The target is a bacterial SWIM zinc finger family protein, possibly a single domain of it.

Target sequence: MPAFTPEQIASLAPDAASLKAANGLTNPGKWPLLHASEQALWGHCQGSGKTPYQTAVELHEPAFKCTCPSRKFPCKHGLALLLLHAQRSELFTPAEAPD

Starting nanobody, numbered sequentially along the chain: QVQLVESGGGLVQAGGSLRLSCAASGATSSLLAMTWFRQAPGKEREFVAAVYWSDGSTTYLPSVKGRFTISRDNAKNTVYLQMSSLKPEDTAVYYCGGWADVPSWSGGYALYWGQGTQVTVSS

Predicted complex (target, then binder):
Amino acid sequence: MPAFTPEQIASLAPDAASLKAANGLTNPGKWPLLHASEQALWGHCQGSGKTPYQTAVELHEPAFKCTCPSRKFPCKHGLALLLLHAQRSELFTPAEAPD
Amino acid sequence: QVQLVESGGGLVQAGGSLRLSCAASGATSSLLAMTWFRQAPGKEREFVAAVYWSDGSTTYLPSVKGRFTISRDNAKNTVYLQMSSLKPEDTAVYYCGGWADVPSWSGGYALYWGQGTQVTVSS
């Protein structure tokens, strides 16, 4: 399983505020769905609206995708997925990427 | 794919200035942002500066803000990092990065980077 260290994940953040926000999203209670495979992480992150943001990270590149309106690369949700997996990989249910 | 080539590194005395260049080629229409990272010996790579295509906004590592300026050439896919008031702690290999759409994954984006250019600041 490819793994990123917290330092490697921090190096991807576009600014300190994004990293801080991502660290605030590592509460498992904010993630009704977390999945992992050999190649990818994905999950749903509860925001302020009814529909959670759908977030995915392809671990090779890495590559990121998220339904949130952020214009930052990567968004805080993608960073949070990486951080949460580094901290609590046991919370991710094994599954192949949906698409 | 996007290809990135850095240039402009070298040896400079503390207090001096350098301008780094990063030329992008290939699938440059997929670019979303260009960034500079640096890596000092024995340390992890760290973000330095970015410029975003969507609105032209910039972000900087706090320790370089006011000393470094990222800019892009309006007519080319080239980005510059103007470094001023250089300090020995700015010594590192500087990497140009590009965030770009991934063709095989609709809505997905990835970071591409070049080979790096060495900057050495002597006291």
């Amino acid at each position: 399983m490819p793994a990123f260290t917290p330092e490697q994940i921090a190096s991807l953040a576009p600014d300190a505020a994004s990293l801080k926000a991502a660290n605030g999203l590592t509460n498992p209670g904010k993630w009704p769905l977390l999945h992992a495979s050999e190649q990818a992480l994905w999950g749903h992150c509860q925001g302020s609206g009814k529909t959670p943001y759908q977030t995915a990270v392809e671990l090779h590149e890495p590559a990121f995708k998220c339904t949130c309106p952020s214009r930052k690369f990567p968004c805080k949700h993608g960073l949070a997925l990486l951080l949460l997996h580094a901290q609590r990989s046991e919370l991710f249910t094994p599954a192949e990427a949906p698409d | 794919q996007v290809q990135l080539v850095e240039s402009g590194g070298g040896l400079v005395q503390a207090g001096g200035s350098l301008r780094l260049s990063c030329a992008a080629s290939g699938a440059t229409s997929s670019l979303l942002a260009m960034t500079w990272f640096r890596q000092a010996p024995g340390k992890e790579r760290e973000f330095v500066a970015a410029v975003y295509w969507s609105d032209g906004s910039t972000t900087y590592l706090p320790s370089v803000k006011g000393r470094f300026t990222i800019s892009r050439d309006n007519a080319k896919n080239t980005v510059y990092l103007q470094m001023s008031s250089l300090k020995p702690e700015d010594t590192a290999v500087y990497y140009c990065g590009g965030w770009a759409d991934v063709p095989s994954w609709s809505g997905g984006y990835a970071l591409y980077w070049g080979q790096g250019t060495q900057v050495t600041v002597s006291s």

Nothing here has been measured: all structures and all effects on binding are a model's predictions.

## Mutant 1: T59F and A110I

In the binder's CDR2, T59 hydrogen bonds to the backbone of target P14, while A110 in CDR3 rests against target E61 and A63. With T59F and A110I together, predicted affinity decreases sharply, and the starting sequence remains the working design. The mutant cannot be placed reliably on the target. Phenylalanine has no hydroxyl to offer P14 and isoleucine brings greasy bulk beside a charged glutamate, so either could be responsible.

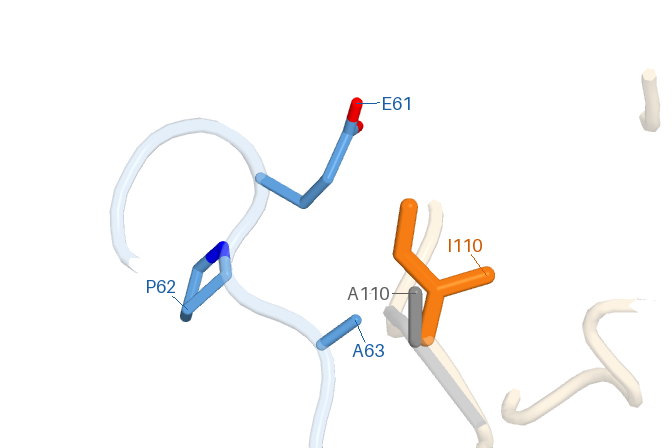
A110I near target E61, P62 and A63, with the old side chain in gray, the new one in orange and target residues in blue. In every panel, a dashed line is a polar contact in that particular model; the text counts only contacts that most of the models share.

## Mutant 2: W105L and G107Y

These replacements both fall in CDR3, where W105 spreads across target strand residues A56, E58, A63, F64 and K65, and G107 only grazes F64 and K65. The result is a large predicted loss, with no dependable binding geometry. Leucine probably cannot cover the surface that the broad indole does, though a tyrosine in place of glycine may also disturb the loop.

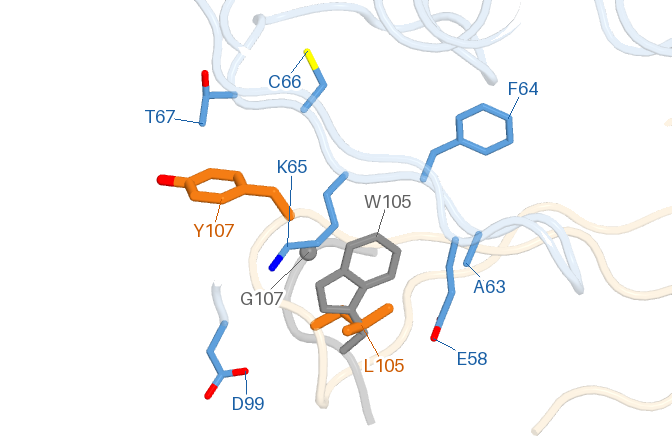
W105L and G107Y, shown with target E58, A63 to T67 and D99.

## Mutant 3: S106Y and G107D

Binder S106 hydrogen bonds through its backbone to target K65, which the neighboring G107 brushes. The mutant is expected to reduce affinity and is set aside. Its position on the target is uncertain. A backbone bond does not require serine, and aspartate should suit a nearby lysine, so one possibility is that the large tyrosine unsettles this turn.

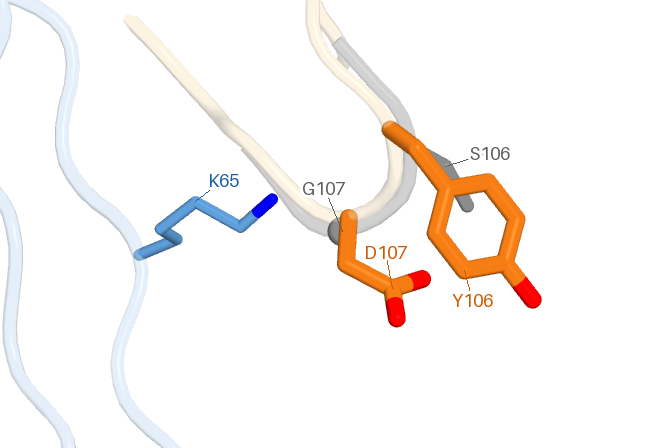
S106Y and G107D beside target K65.

## Mutant 4: Y52F and Y109S

Y52 in CDR2 leans on target F73. Y109 in CDR3 pairs backbone to backbone with target F64, nestles against F64, F73 and P74, and hydrogen bonds to the backbone of C75. The modelled interface deteriorates badly, leaving no trustworthy pose. Y52F removes only a hydroxyl, whereas Y109S removes a ring from a hydrophobic cluster, making it the likelier cause.

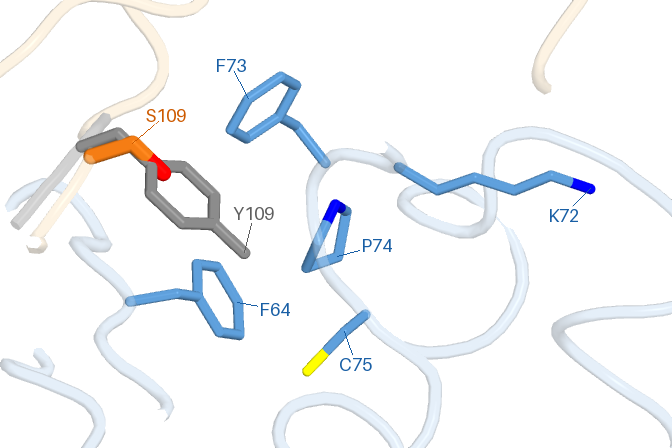
Y109S among target F64, K72, F73, P74 and C75.

## Mutant 5: W99I and G107Q

The binder's W99, in CDR3, contacts target F64, F73 and P74 and hydrogen bonds to the F73 backbone; G107 sits lightly by F64 and K65. This mutant scores far below the working design in predicted binding, and no convincing complex emerges. Isoleucine lacks both the flat face and the NH donor of tryptophan, a plausible explanation, although the effect of glutamine cannot be separated out.

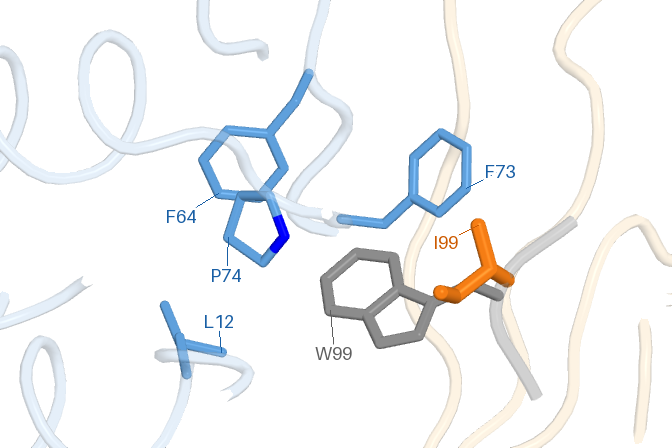
W99I with target L12, F64, F73 and P74.

## Mutant 6: Y52D and G108I

Here the binder exchanges Y52, which lies against target F73, and CDR3's G108, which skims target F64 and K65. Predicted affinity decreases steeply, and the docking is unresolved. Aspartate may be costly to bury beside a phenylalanine. Isoleucine, meanwhile, may restrict the backbone just before the binder's Y109 pairs with the target strand.

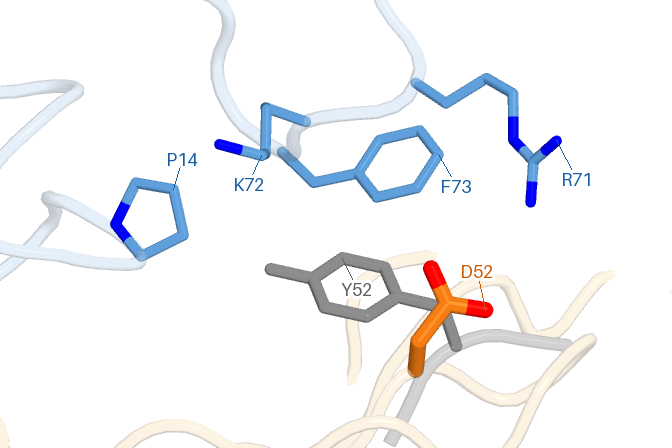
Y52D near target P14, R71, K72 and F73.

## Mutant 7: S54N and G108R

Both original residues are marginal contacts: S54 in CDR2 with target R71, and G108 with target F64 and K65. The pair is expected to reduce affinity greatly, and the model finds no clear way to seat it. As a second poor result involving G108, it suggests that the glycine matters for its small size or flexibility. Arginine might also be repelled by target K65.

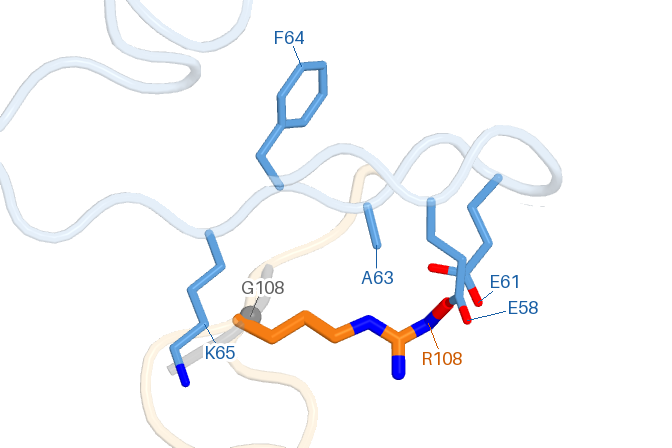
G108R with target E58, E61, A63, F64 and K65.

## Mutant 8: L32S and L111D

L32 in CDR1 touches target F73, and L111 in CDR3 just reaches target L12 and P62. A large predicted loss follows, without a reliable pose. Both replacements put polar groups next to nonpolar target residues, which probably weakens hydrophobic contact; either leucine could also help support the binder's own loops.

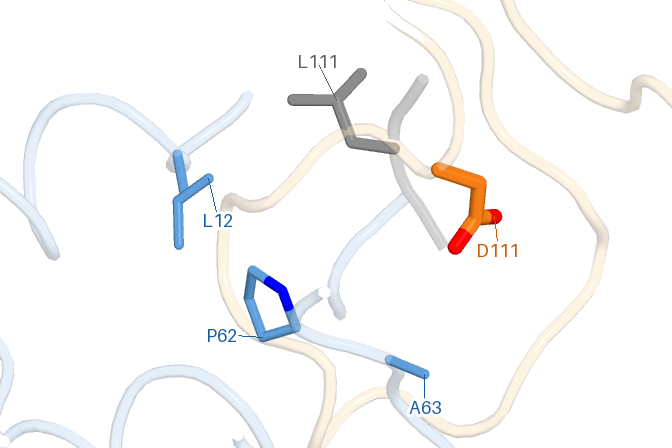
L111D, overlaid on the working design's pose, with target L12, P62 and A63.

## Mutant 9: G108S and Y109F

Binder G108 lies at the edge of target F64 and K65, and Y109 fills the space by F64, F73 and P74 while bonding to the C75 backbone. The mutant scores below the working design in predicted affinity, and its placement is doubtful. Phenylalanine keeps the ring but lacks the hydroxyl that presumably reaches C75. That loss, or even a small side chain at 108, could account for the result.

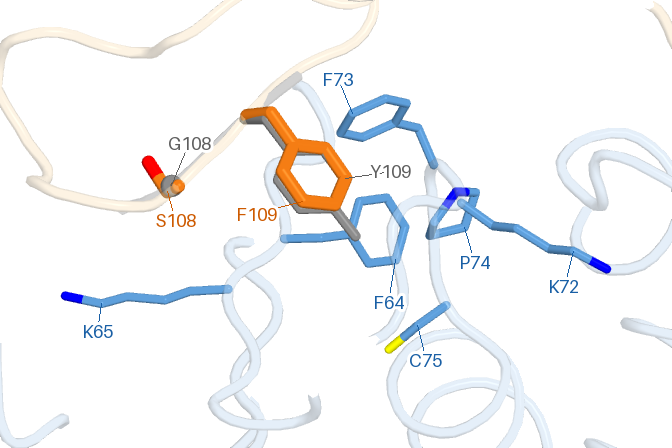
Y109F and G108S with target F64, K65 and K72 to C75.

## Mutant 10: D101P and A110R

Within CDR3, D101 has no lasting contact with the target, and A110 sits against target E61 and A63. Predicted affinity increases, and this mutant becomes the working design. R110 keeps both contacts and adds a salt bridge to E61, supplying the opposite charge that isoleucine could not. This is the most visible explanation, but P101, though it makes no steady contact either, may help by stiffening the loop.

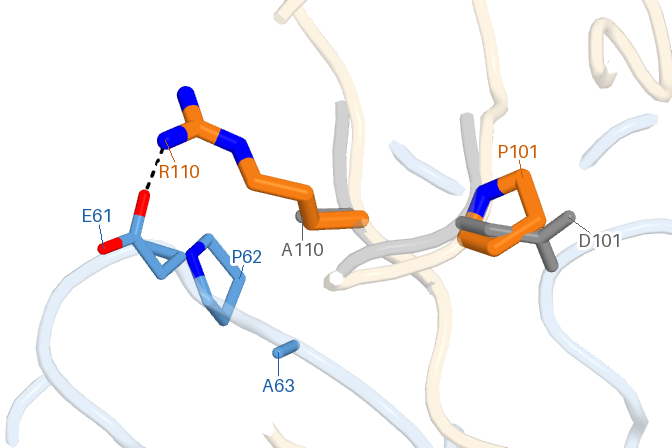
A110R and D101P, shown with target E61, P62 and A63.

## Mutant 11: L32V and Y109W

The binder's L32 and Y109 both meet target F73, and Y109 also engages F64, P74 and C75. The modelled interface deteriorates greatly, so neither replacement is kept. V32 still touches F73. W109 retains the backbone pairing with F64 and the contact with F73, but loses its packing with F64 and P74 and the bond to C75. Binder W105 gains target V57, evidently without making up for it. The site seems to fit tyrosine more closely than a larger aromatic.

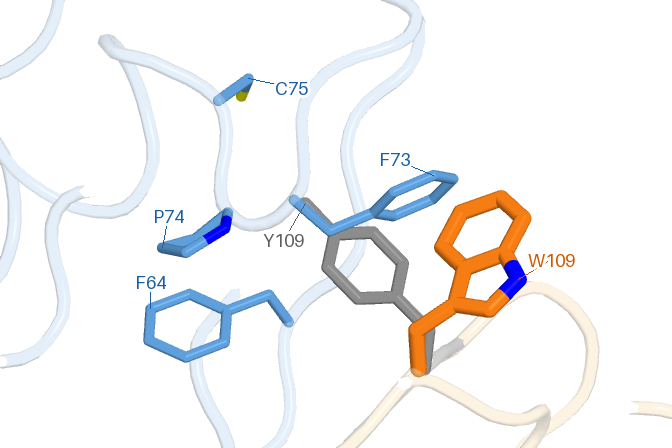
Y109W with target F64, F73, P74 and C75.

## Mutant 12: L32F and Y109R

The same binder positions change: L32 beside target F73, and Y109 between target F64, F73, P74 and C75. The outcome is a predicted loss. F32 extends to target R71 as well as F73, and binder W105 again picks up V57. However, R109 keeps only the F64 backbone pairing and the F73 contact, and binder W99 loses its hydrogen bond to F73. Backbone pairing appears insufficient without tyrosine's packing and hydroxyl.

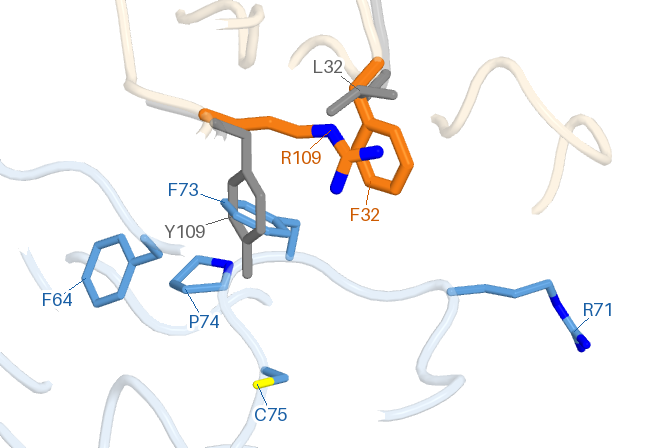
Y109R and L32F with target F64, R71, F73, P74 and C75.

## Mutant 13: Y52N and D55M

In CDR2, Y52 rests on target F73, while D55 has no consistent partner on the target. The modelled interface improves, and both replacements enter the working design. N52 trades the F73 contact for a hydrogen bond to the backbone of target R71, and M55 lies against R71. A ring at 52 is therefore not essential in this setting. The neutral amide can donate a hydrogen bond where phenylalanine and aspartate cannot, and methionine suits arginine's aliphatic stem; either may drive the gain.

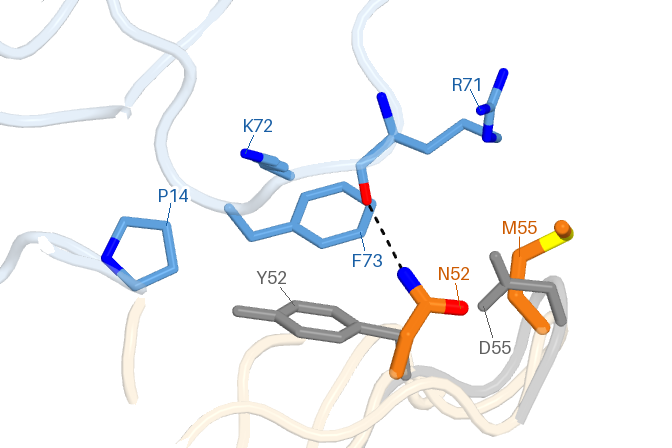
Y52N and D55M near target P14, R71, K72 and F73.

## Mutant 14: T59S and G107D

In the working design, binder T59 bonds to the backbone of target P14 and also touches D15, while G107 grazes target F64 and K65. The pair is expected to enhance affinity and is carried forward. S59 preserves both of threonine's contacts with a smaller side chain, and D107 now rests against K65, although no salt bridge is seen. Binder R45 loses a hydrogen bond to target S11, so the contacts do not fully explain the gain. Aspartate's acceptance here points toward S106Y as the trouble in mutant 3, though the background differs.

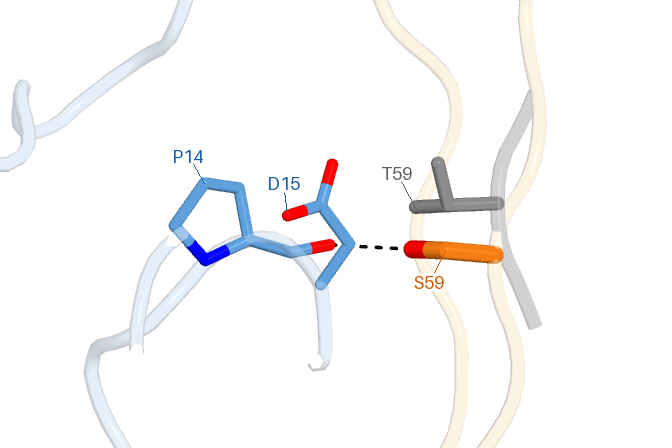
T59S beside target P14 and D15.

## Mutant 15: V102I and S106P

V102 in CDR3 makes glancing contact with target A63, and S106 bonds through its backbone to target K65. Predicted affinity is essentially unchanged, and the working design stands. I102 remains peripheral, and P106 keeps the hydrogen bond. Because proline has no backbone NH, the bond presumably uses the carbonyl, which would explain why serine's side chain is dispensable.

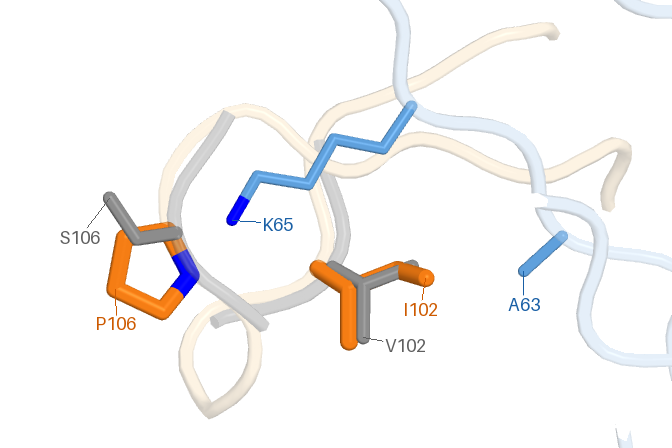
S106P and V102I with target A63 and K65.

## Mutant 16: V102I and D107G

This mutant changes binder V102, at the fringe of target A63, and returns D107, which lies against target K65, to glycine. It scores level with the working design in predicted binding and is not adopted. I102 still only brushes A63, and G107 reverts to faint contact with F64 and K65. Unless the replacements offset each other, D107 contributes little, hinting that T59S mattered more in mutant 14.

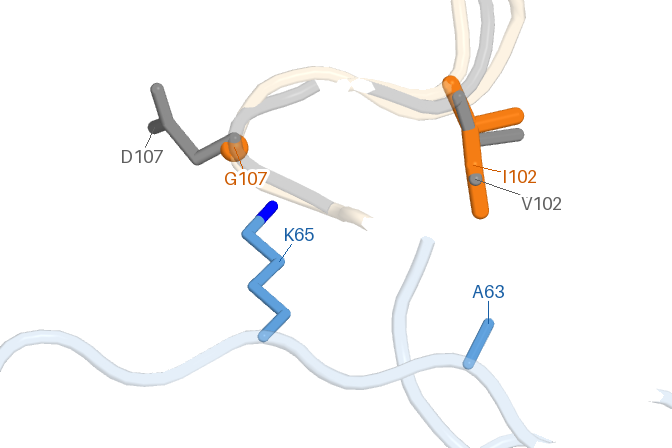
D107G and V102I with target A63 and K65.

## Mutant 17: A50V and L111I

A50 in CDR2 lightly touches target P14, as L111 in CDR3 does target L12 and P62. Predicted affinity decreases, and the mutant is dropped. V50 stays marginal to P14, I111 loses touch with L12, and binder S59 no longer meets target D15. Both new side chains branch close to the backbone, which may subtly shift the fit against the target's L12 to D15 segment.

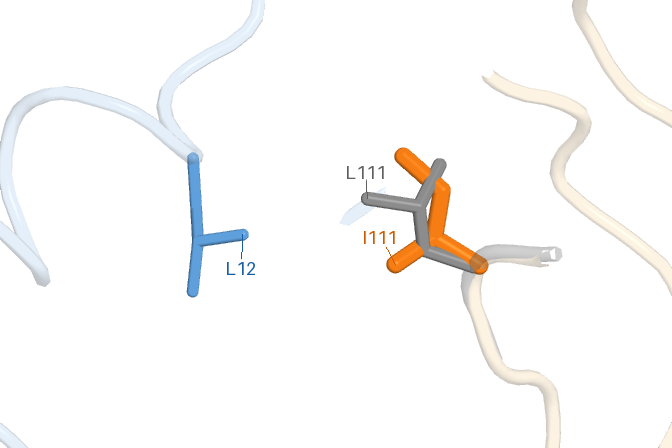
L111I beside target L12.

## Mutant 18: S59P and R110P

Binder S59 bonds to the target's P14 backbone and touches D15, while R110 contacts target A63 and forms the salt bridge with E61. The two prolines bring a large predicted loss and no credible pose. They remove a hydroxyl and a positive charge, and may also distort the backbone, with position 110 directly following the strand pairing at Y109. Their separate effects are unknown.

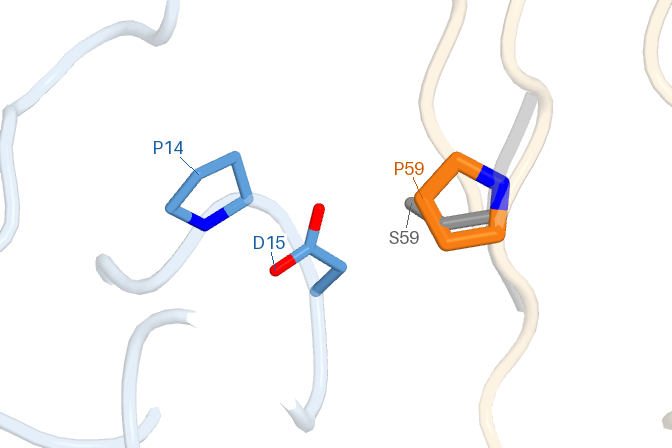
S59P, overlaid on the working design's pose, with target P14 and D15.

## Mutant 19: L32Y and S54L

L32 in CDR1 sits against target F73, and S54 in CDR2 only just meets target R71. The modelled interface holds about steady, so the working design is retained. Y32 keeps the F73 contact, and L54 now lies against both R71 and F73. The extra contact brings no evident benefit, perhaps because this edge is exposed to solvent.

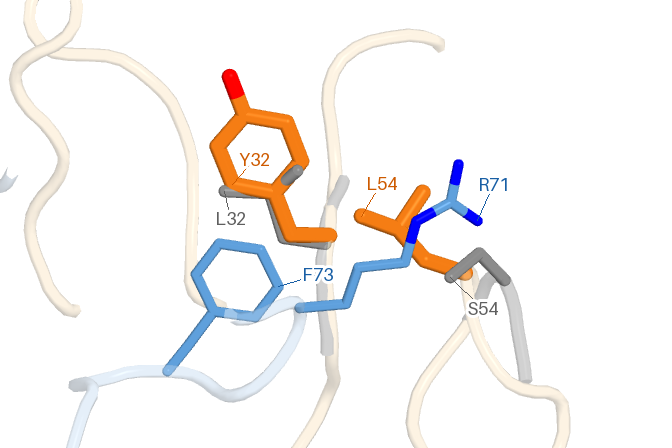
S54L and L32Y with target R71 and F73.

## The resulting design

The best design overall is mutant 14, which carries Y52N, D55M, T59S, D101P, G107D and A110R. Its predicted affinity is far above that of the starting nanobody, and its interface is modelled with confidence.

Sequence: QVQLVESGGGLVQAGGSLRLSCAASGATSSLLAMTWFRQAPGKEREFVAAVNWSMGSTSYLPSVKGRFTISRDNAKNTVYLQMSSLKPEDTAVYYCGGWAPVPSWSDGYRLYWGQGTQVTVSS

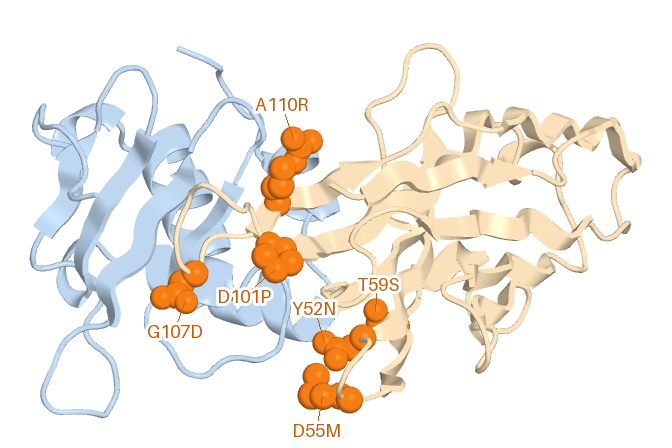
The whole complex, with the target in pale blue, the binder in pale orange and side chains that differ from the start as orange spheres.

## What this target wants

The predictions favor an aromatic core in CDR3. Binder W99 covers target L12, F64, F73 and P74, and W105 spans A56 to E58 and A63 to K65. Y109 pairs with the F64 backbone, fits against F64, F73 and P74, and bonds to C75. Every mutant altering one of these three is a predicted loss, as is every mutant altering G108, although each carries a second replacement that may share the blame.

Around that core, the model prefers a positive side chain at binder position 110 for target E61, and a small hydroxyl at 59 for the P14 backbone. It also favors a neutral hydrogen bond donor at 52 together with methionine at 55, both facing target R71. Position 32 appears to suit leucine or an aromatic against target F73. Framework E44 and F47 complete the interface at target E7, S11 and P14, but were never varied.

Binder positions 54, 102, 106 and 107 tolerate some replacements, with little sign that added contact there raises predicted affinity. With the same caution about paired replacements, the predictions argue against shrinking the core aromatics, adding a side chain at 108, putting phenylalanine or proline at 59, removing the charge at 110, or disturbing A50 and L111.